# Fitting a helical minibinder to a YciI family protein

How can a pair of helices grip a surface that offers so many charges and so little exposed hydrocarbon? On this YciI family protein from Pseudactinotalea, the site mixes acids (Asp16, Asp20, Asp27, Glu51) and arginines (Arg31, Arg52) with a short strand and small nonpolar residues such as Val34 and Pro49. Covering a charged group strips away its water, a cost that a binder has to repay.

Target sequence: MTTFLVLIYGNEQAWDGMSDEEQAAIDAGHRDLVAAAGPGVLASGQLGPAERATTLRADATGRRTRTTGPFVESTEVIGGYYVIEARDLDEVVGWAERLHESAASHGGVEIRPLHEPT

Starting binder, 93 residues: SNGLTPEEVAEIEEQIEELFEIQDPLIFAIHTVLMILGKIYALIEEAENDPDASEEEKEELQEMAEFYEDMLDELNAQHKQTRQQIRALQAML

Structure prediction before any mutation:
């Protein structure tokens, strides 16, 4: 069994303007994922808007700075996550494909395995 | 802004912050209910594959699932409404 971080990306403007039908497809996809993965879903969450993020990094002079907004400048931002235990990556991919966001032109799903303790 | 005074902008920004504070518990509840449903769906599958499981037991599991599914639908509707309120206020800025 391996633990995976599933990151859900999207365009916030597209999310804000989505139809009722697209919202229902998103809601159904998350329910379908949970039905398929069952107790393998260890945690999940939906993130607030990217403008509320705080970023800490060094500037060109090496001084730590604190800025508002996400670390990566992109039209697509992290909106949600799952922490999922599964046999392998193919199993997680099969579950994540139930998410509407995995097929939307304005987003996607990134799956990262966690390092296993030795 | 659309002709708003600095005071009016500040009031709208405060209302948006208050809505985020309402939204946070809704999001937490949605994900808690999703995790509960995952466990119930696993129990339903187990009972469907168990020749010793009674029909009454299977019906009780289905009723539990329906209860939490209805709760999830209500939470998603409230979250959608909160998002729409935030969006409408942001559009004024």
């Amino acid at each position: 069994m391996t633990t995976f971080l599933v990151l859900i990306y999207g365009n916030e403007q597209a999310w804000d303007g989505m139809s009722d039908e697209e919202q229902a497809a998103i809601d159904a996809g998350h329910r379908d994922l949970v039905a398929a993965a069952g107790p393998g879903v260890l945690a999940s969450g939906q993130l607030g808007p990217a403008e509320r993020a705080t970023t800490l990094r060094a500037d060109a002079t090496g001084r730590r700075t604190r800025t508002t907004g996400p670390f990566v400048e992109s039209t697509e931002v992290i909106g949600g996550y799952y922490v999922i235990e599964a046999r392998d990556l193919d199993e997680v991919v099969g579950w994540a494909e139930r998410l509407h966001e995995s097929a939307a032109s304005h987003g996607g799903v990134e799956i990262r395995p966690l390092h296993e303790p030795t | 802004s659309n002709g708003l005074t600095p005071e009016e902008v500040a009031e709208i920004e405060e209302q948006i912050e208050e809505l985020f504070e309402i939204q946070d518990p809704l999001i937490f509840a949605i994900h808690t209910v999703l995790m509960i449903l995952g466990k119930i769906y696993a129990l339903i599958e187990e009972a469907e594959n168990d020749p010793d499981a009674s029909e009454e037991e299977k019906e009780e599991l289905q009723e539990m699932a329906e209860f939490y599914e209805d709760m999830l639908d209500e939470l998603n509707a409230q979250h959608k409404q909160t998002r729409q309120q935030i969006r409408a206020l942001q559009a004024m800025l």

All structures and effects here come from computation, not from experiment. Each mutant is built on the current lead, the best design so far, and compared with it. Mutations always refer to the binder.

## Polar contacts on helix 2 and their neighbors

Asn76Ile changes a helix 2 residue that rests against target Asp27. The mutant is predicted to bind more loosely than the starting design. No reliable pose emerges, but a hydrocarbon is plausibly a poor neighbor for a carboxylate.

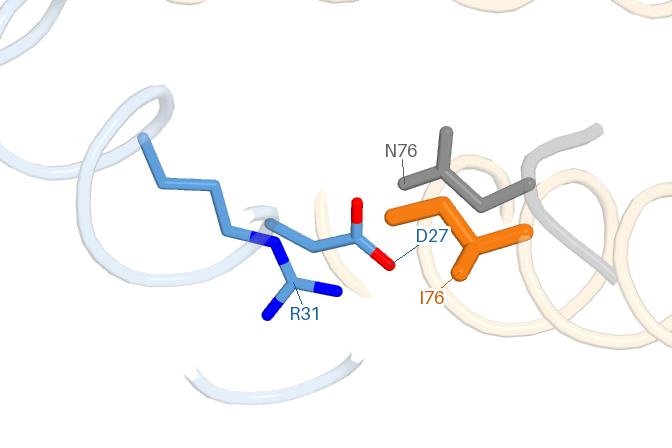
Asn76Ile near target Asp27 and Arg31, with the old side chain gray, the new one orange and target residues blue. Here and below, any dashes link polar atoms that lie close in one sampled model; a bond that most other predictions lack is treated as absent in the text.

Glu17Arg + Phe20Ala + Arg87Tyr alters a salt bridge to target Arg52, packing against Pro49 and Arg52, and a hydrogen bond to the Asp16 backbone. The combination is predicted to be harmful. Its placement is uncertain, and the charge reversal, the lost ring and the lost arginine could each contribute.

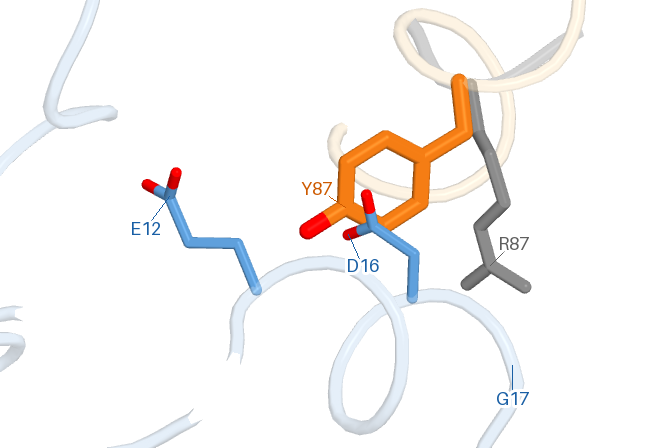
Arg87Tyr near target Glu12, Asp16 and Gly17, with the mutant laid onto the earlier pose.

Lys80Met + Arg83Tyr + Arg87Tyr replaces the partners of target Asp20, Gln23 and Asp16, respectively. Compared with the current lead, it gives looser predicted binding and no trustworthy pose. Removing three positive charges beside an acidic helix is a reasonable explanation.

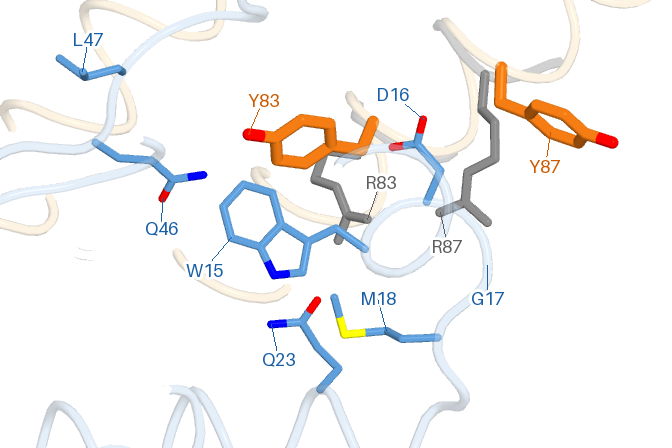
Arg83Tyr and Arg87Tyr near target Trp15, Asp16 and Gln23, with the mutant laid onto the earlier pose.

In Leu34Gln + Leu37Ile + Lys80Tyr, the first leucine packs against target Val34, the second grazes it, and the lysine pairs with Asp20. Binding is expected to be looser. The model cannot place this mutant with confidence, perhaps because it disturbs both nonpolar packing and a charge pair. The starting design remains the lead.

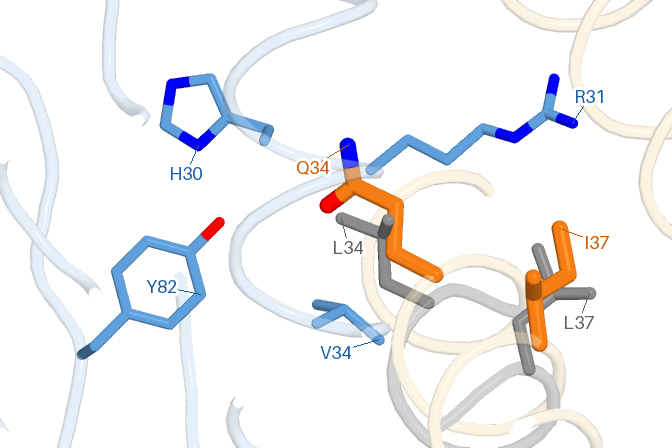
Leu34Gln and Leu37Ile near target Arg31, Val34 and Tyr82, with the mutant laid onto the earlier pose.

His79Lys changes a helix 2 residue that only brushes target Gln46. The predicted benefit is large, and this mutant becomes the current lead. Lys79 hydrogen-bonds to Gln46 and the whole binder shifts: Phe20 gains target Glu51, Leu34 moves from Val34 to Asp27, and Met35 takes up Val34, while binder Tyr41 and Ala42 lose their previous contacts. The new seating may matter more than the single bond.

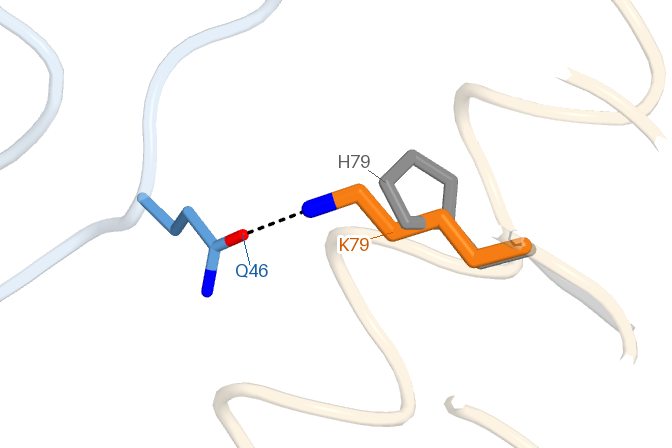
His79Lys beside target Gln46, with the old binder laid onto the new pose.

## Helix 1 and the surroundings of target Arg31

Tyr41Asp replaces a helix 1 ring that now lies against target Arg31. Compared with the current lead, it produces tighter predicted binding and is carried forward. Asp41 keeps the contact and adds a salt bridge, and binder Glu69 also packs against Arg31. Charge pairing apparently outweighs the loss of the Lys79 hydrogen bond.

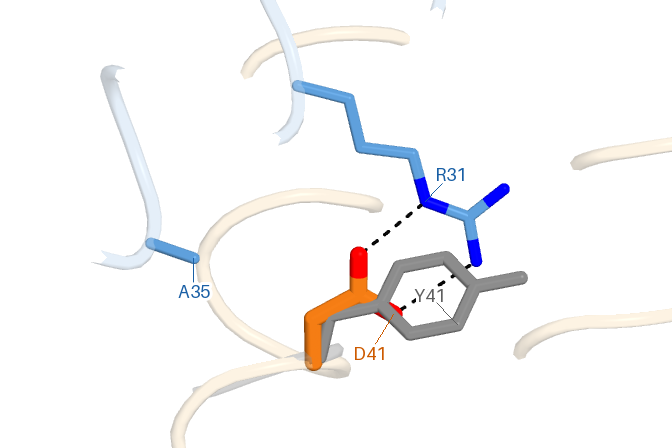
Tyr41Asp beside target Arg31 and Ala35.

Gln23Ala shortens a binder side chain at the fringe of target Pro49. The mutant is expected to be on par with the lead and is not kept. Alanine makes no lasting contact, which suggests that the glutamine contributes little.

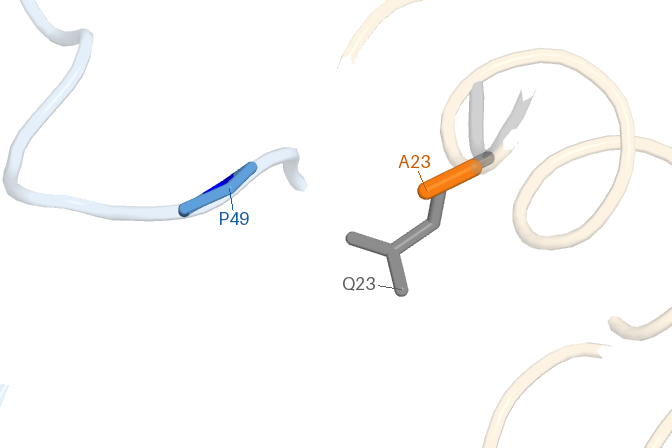
Gln23Ala near target Pro49.

Phe20Arg removes the ring covering target Pro49, Glu51 and Arg52. It is predicted to be inconsequential, so phenylalanine stays. Arg20 forms a salt bridge with Glu51, and binder Asp24 replaces Glu17 as the partner of Arg52. The new charge pair seems to offset the lost packing.

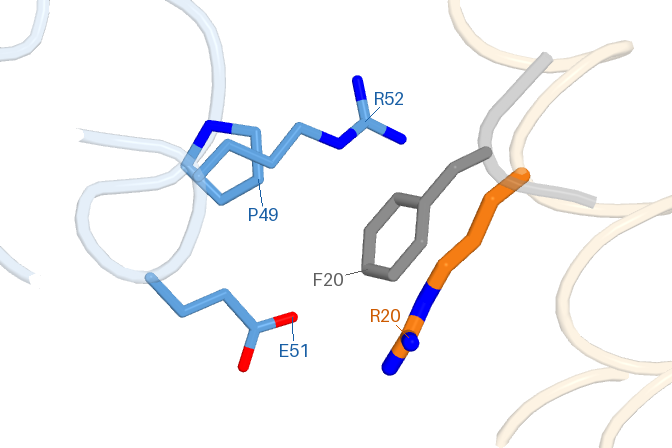
Phe20Arg beside target Pro49, Glu51 and Arg52.

Met35Tyr enlarges the residue packed against target Val34. Modelled binding is equivalent, and the lead is unchanged. Tyrosine keeps that contact, while binder Lys39 reaches Val34 and the Gly38 backbone. Either large side chain appears able to cover the valine.

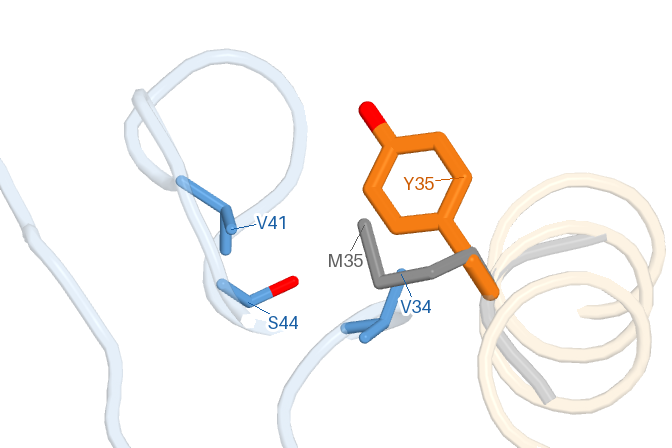
Met35Tyr near target Val34, Val41 and Ser44.

Glu69Arg reverses a helix 2 charge that packs and pairs with target Arg31. The mutant is expected to bind about as well as the lead and is set aside. Two positive charges now sit close together, so the contacts do not readily explain this tolerance, although binder Asp41 remains available to Arg31.

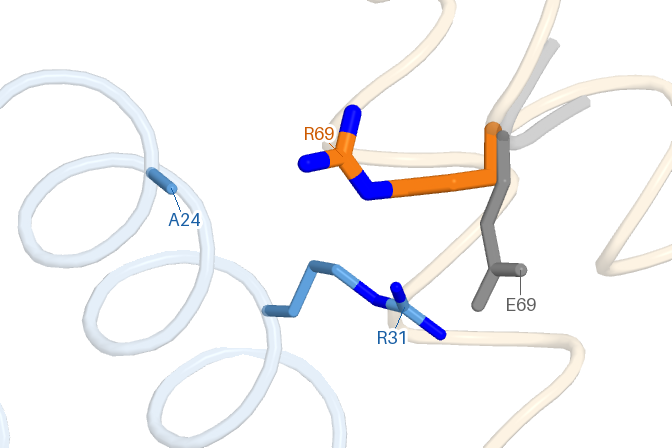
Glu69Arg near target Ala24 and Arg31.

## The acidic helix and the flanking arginines

Asn76His + Lys79His + Arg83Lys changes three helix 2 residues. Asn76 touches target Gln23 and hydrogen-bonds to Asp27, Lys79 now only skims Gln46, and Arg83 pairs with Asp16. The set is predicted to be beneficial, and all three mutations enter the current lead.

His76 keeps the hydrogen bond and packs on both Gln23 and Asp27, Lys83 preserves the salt bridge, and the restored His79 makes no steady contact. Binder His31 adds contacts with target Gly45 and Gln46, and Leu34 reaches Arg31, though binder Lys80 loses its bridge to Asp20. Closer packing may explain the gain, but no one mutation can be credited.

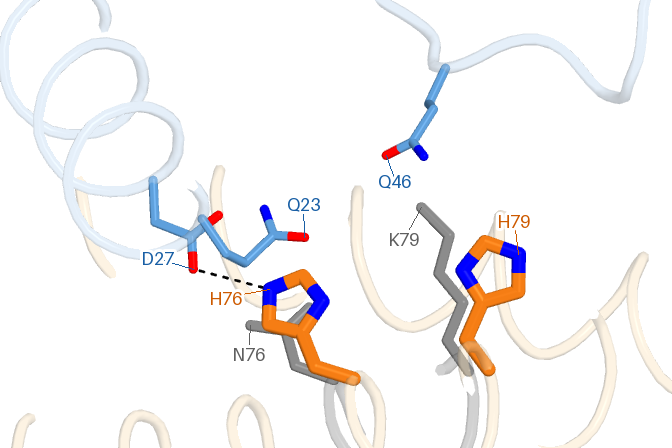
Asn76His and Lys79His near target Gln23, Asp27 and Gln46.

Glu17Tyr + Glu69Met + Lys83Gly replaces the salt bridge partners of target Arg52, Arg31 and Asp16. Compared with the current lead, it produces far looser predicted binding. Tyr17 and Gly83 make no stable contacts and Met69 hardly reaches Arg31, although binder Asp24 picks up Arg52. Losing several charge pairs at once probably hurts, and glycine may also weaken the helix.

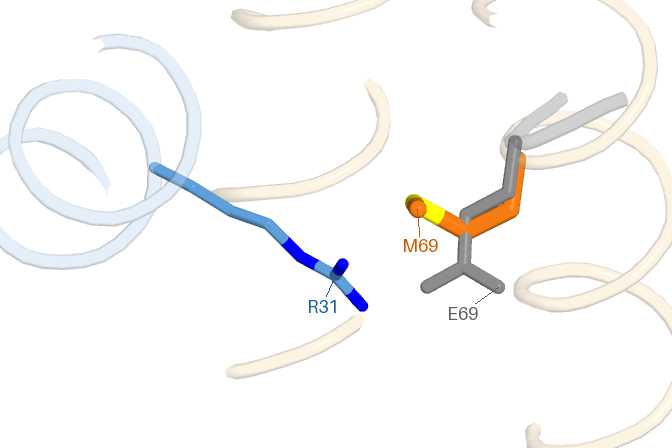
Glu69Met beside target Arg31.

## The rim and the outer surface

Gln15Glu adds a charge at a helix 1 position with no steady target contact. The mutant is modelled as on par with the lead and is not retained. Glutamate stays out of contact too.

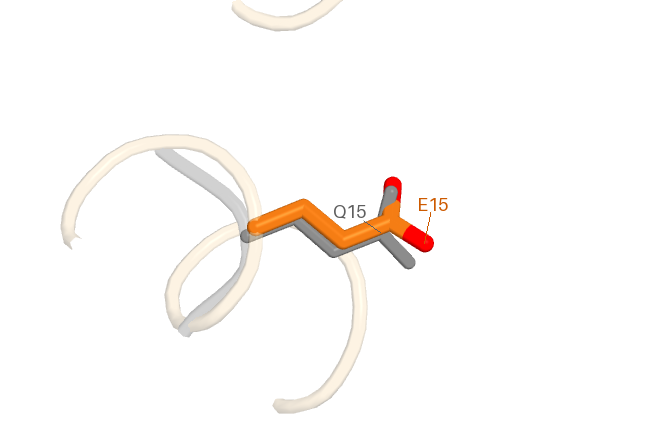
Gln15Glu, with no target residue close enough to draw.

Arg87Leu replaces a residue that bridges target Asp16 and Glu51. The predicted effect is negligible, and arginine stays. Leucine just grazes Asp16, but binder Lys83 now packs against that acid and may compensate. Exposed salt bridges often yield little, since water competes for both partners.

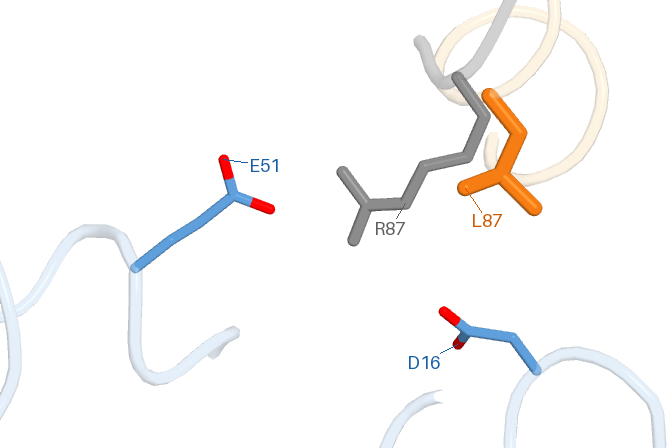
Arg87Leu near target Asp16 and Glu51.

Glu59Gln removes a charge from a helix 2 position away from the target. It produces equivalent predicted binding and is not adopted. Glutamine likewise finds no partner.

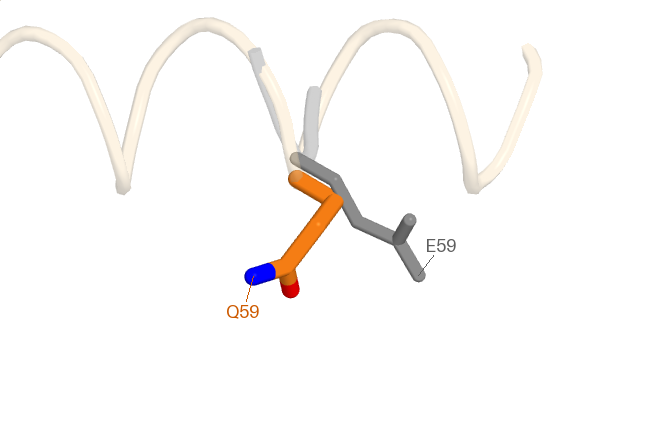
Glu59Gln, with no target residue close enough to draw.

## The Val34 patch and the loop at Pro49

Gln23Lys + Met35Lys + Lys80Arg changes a light contact with target Pro49, packing against Val34 and Tyr82, and a marginal contact with Asp20. The mutant is predicted to bind much more loosely than the lead. Lys23 finds no partner, Lys35 hydrogen-bonds to target Ser44, and Arg80 pairs with Asp20, while binder Phe20, His31 and Leu34 each lose a contact. Putting a charge in place of the packed methionine is a plausible cause, though it is not tested alone.

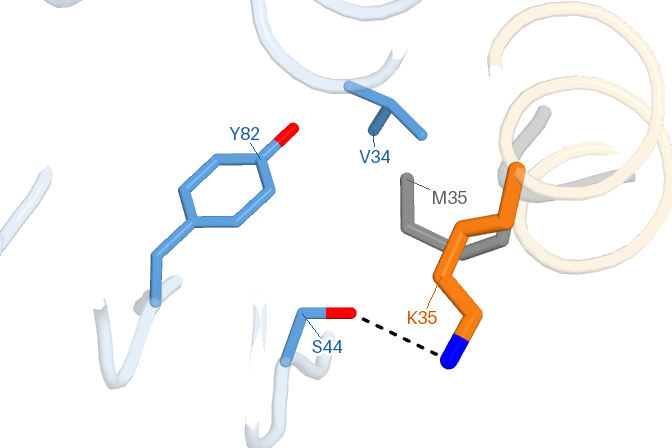
Met35Lys near target Val34, Ser44 and Tyr82.

Lys39Pro + Asp41Asn + Lys83Gln alters a glancing contact with target Val34 and the salt bridges to Arg31 and Asp16. It is predicted to be very harmful. Pro39 still grazes Val34, Asn41 scarcely touches Arg31, and Gln83 makes only a hydrogen bond to Asp16. Binder Arg87 loses its bridge to Asp16, while Lys80 regains Asp20. Neutral amides may be poor substitutes for these charges, but proline could also distort helix 1.

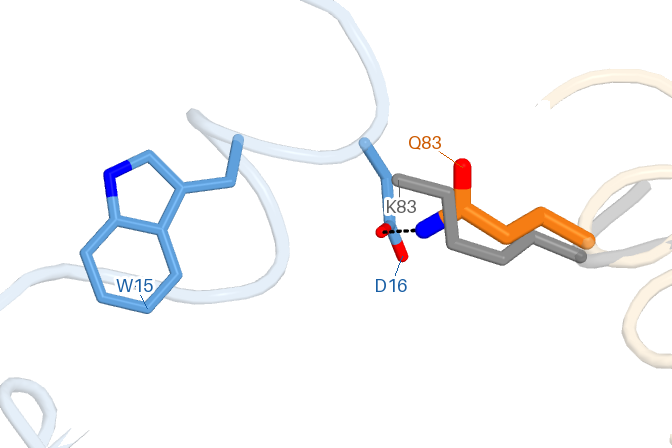
Lys83Gln near target Trp15 and Asp16.

Phe20Tyr adds a hydroxyl to the ring over target Pro49, Glu51 and Arg52. Computed binding is equivalent, so the lead stands. Tyr20 hydrogen-bonds to Glu51 and still packs on Glu51 and Arg52, but leaves Pro49, apparently an even trade.

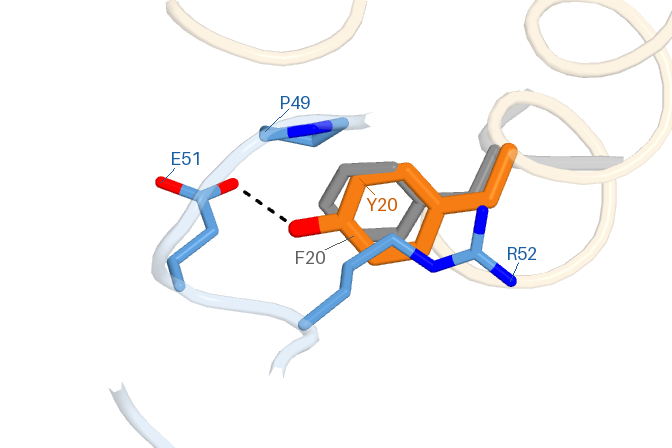
Phe20Tyr beside target Pro49, Glu51 and Arg52.

Gln23Asp puts an acid at the binder position that skims target Pro49. The mutant is expected to match the lead and is not kept. Like alanine, aspartate makes no steady contact, consistent with a peripheral position.

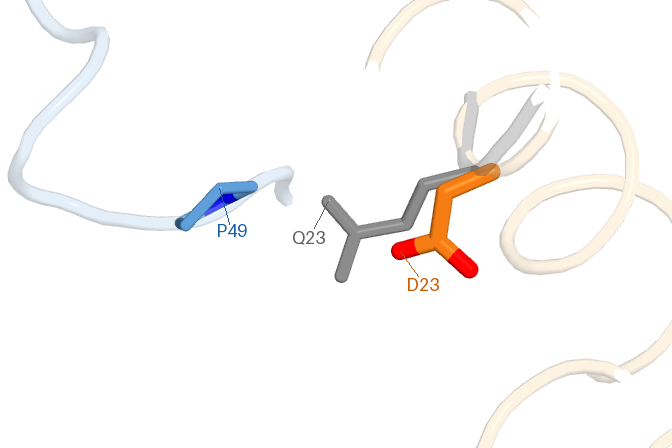
Gln23Asp near target Pro49.

## What this target wants from a binder

The best design overall is the Asn76His + Lys79His + Arg83Lys mutant, with a confidently modelled interface and far tighter predicted binding than the start. Because position 79 returns to histidine, its net changes are Tyr41Asp + Asn76His + Arg83Lys.

Final binder: SNGLTPEEVAEIEEQIEELFEIQDPLIFAIHTVLMILGKIDALIEEAENDPDASEEEKEELQEMAEFYEDMLDELHAQHKQTKQQIRALQAML

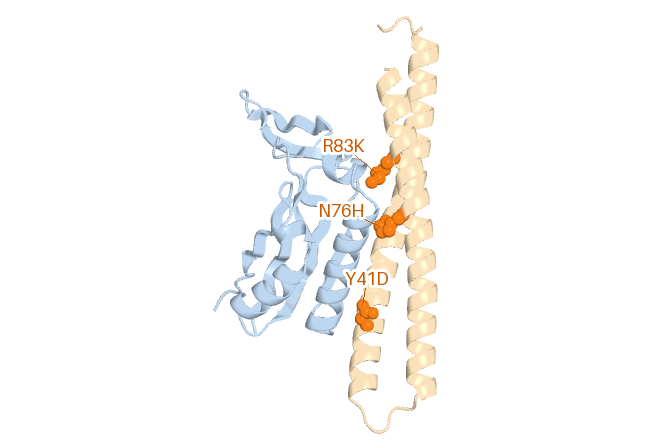
The final complex, with the target pale blue, the binder pale orange and side chains that differ from the start as orange spheres.

The predictions favor matched charges around a packed center. An acid at binder position 41, facing target Arg31, has direct support from a single mutation. The best design also places a positive residue at 83 against target Asp16 and a polar ring at 76 against Asp27, though neither choice is isolated.

In the center, binder His31 hydrogen-bonds to the strand at target Ser44 and Gly45, Ile27 packs on Gln46, and Leu34 on Asp27 and Arg31. Position 35 accepts methionine or tyrosine over target Val34, and position 20 accepts an aromatic ring or arginine beside target Glu51. Binder positions 15, 23 and 59 look permissive, and 69 and 87 each tolerate a lone change that breaks their salt bridges.

The predictions argue against isoleucine at 76 and against removing several charge pairs together. Less certainly, they also disfavor lysine at 35, and glycine or proline within the contact helices.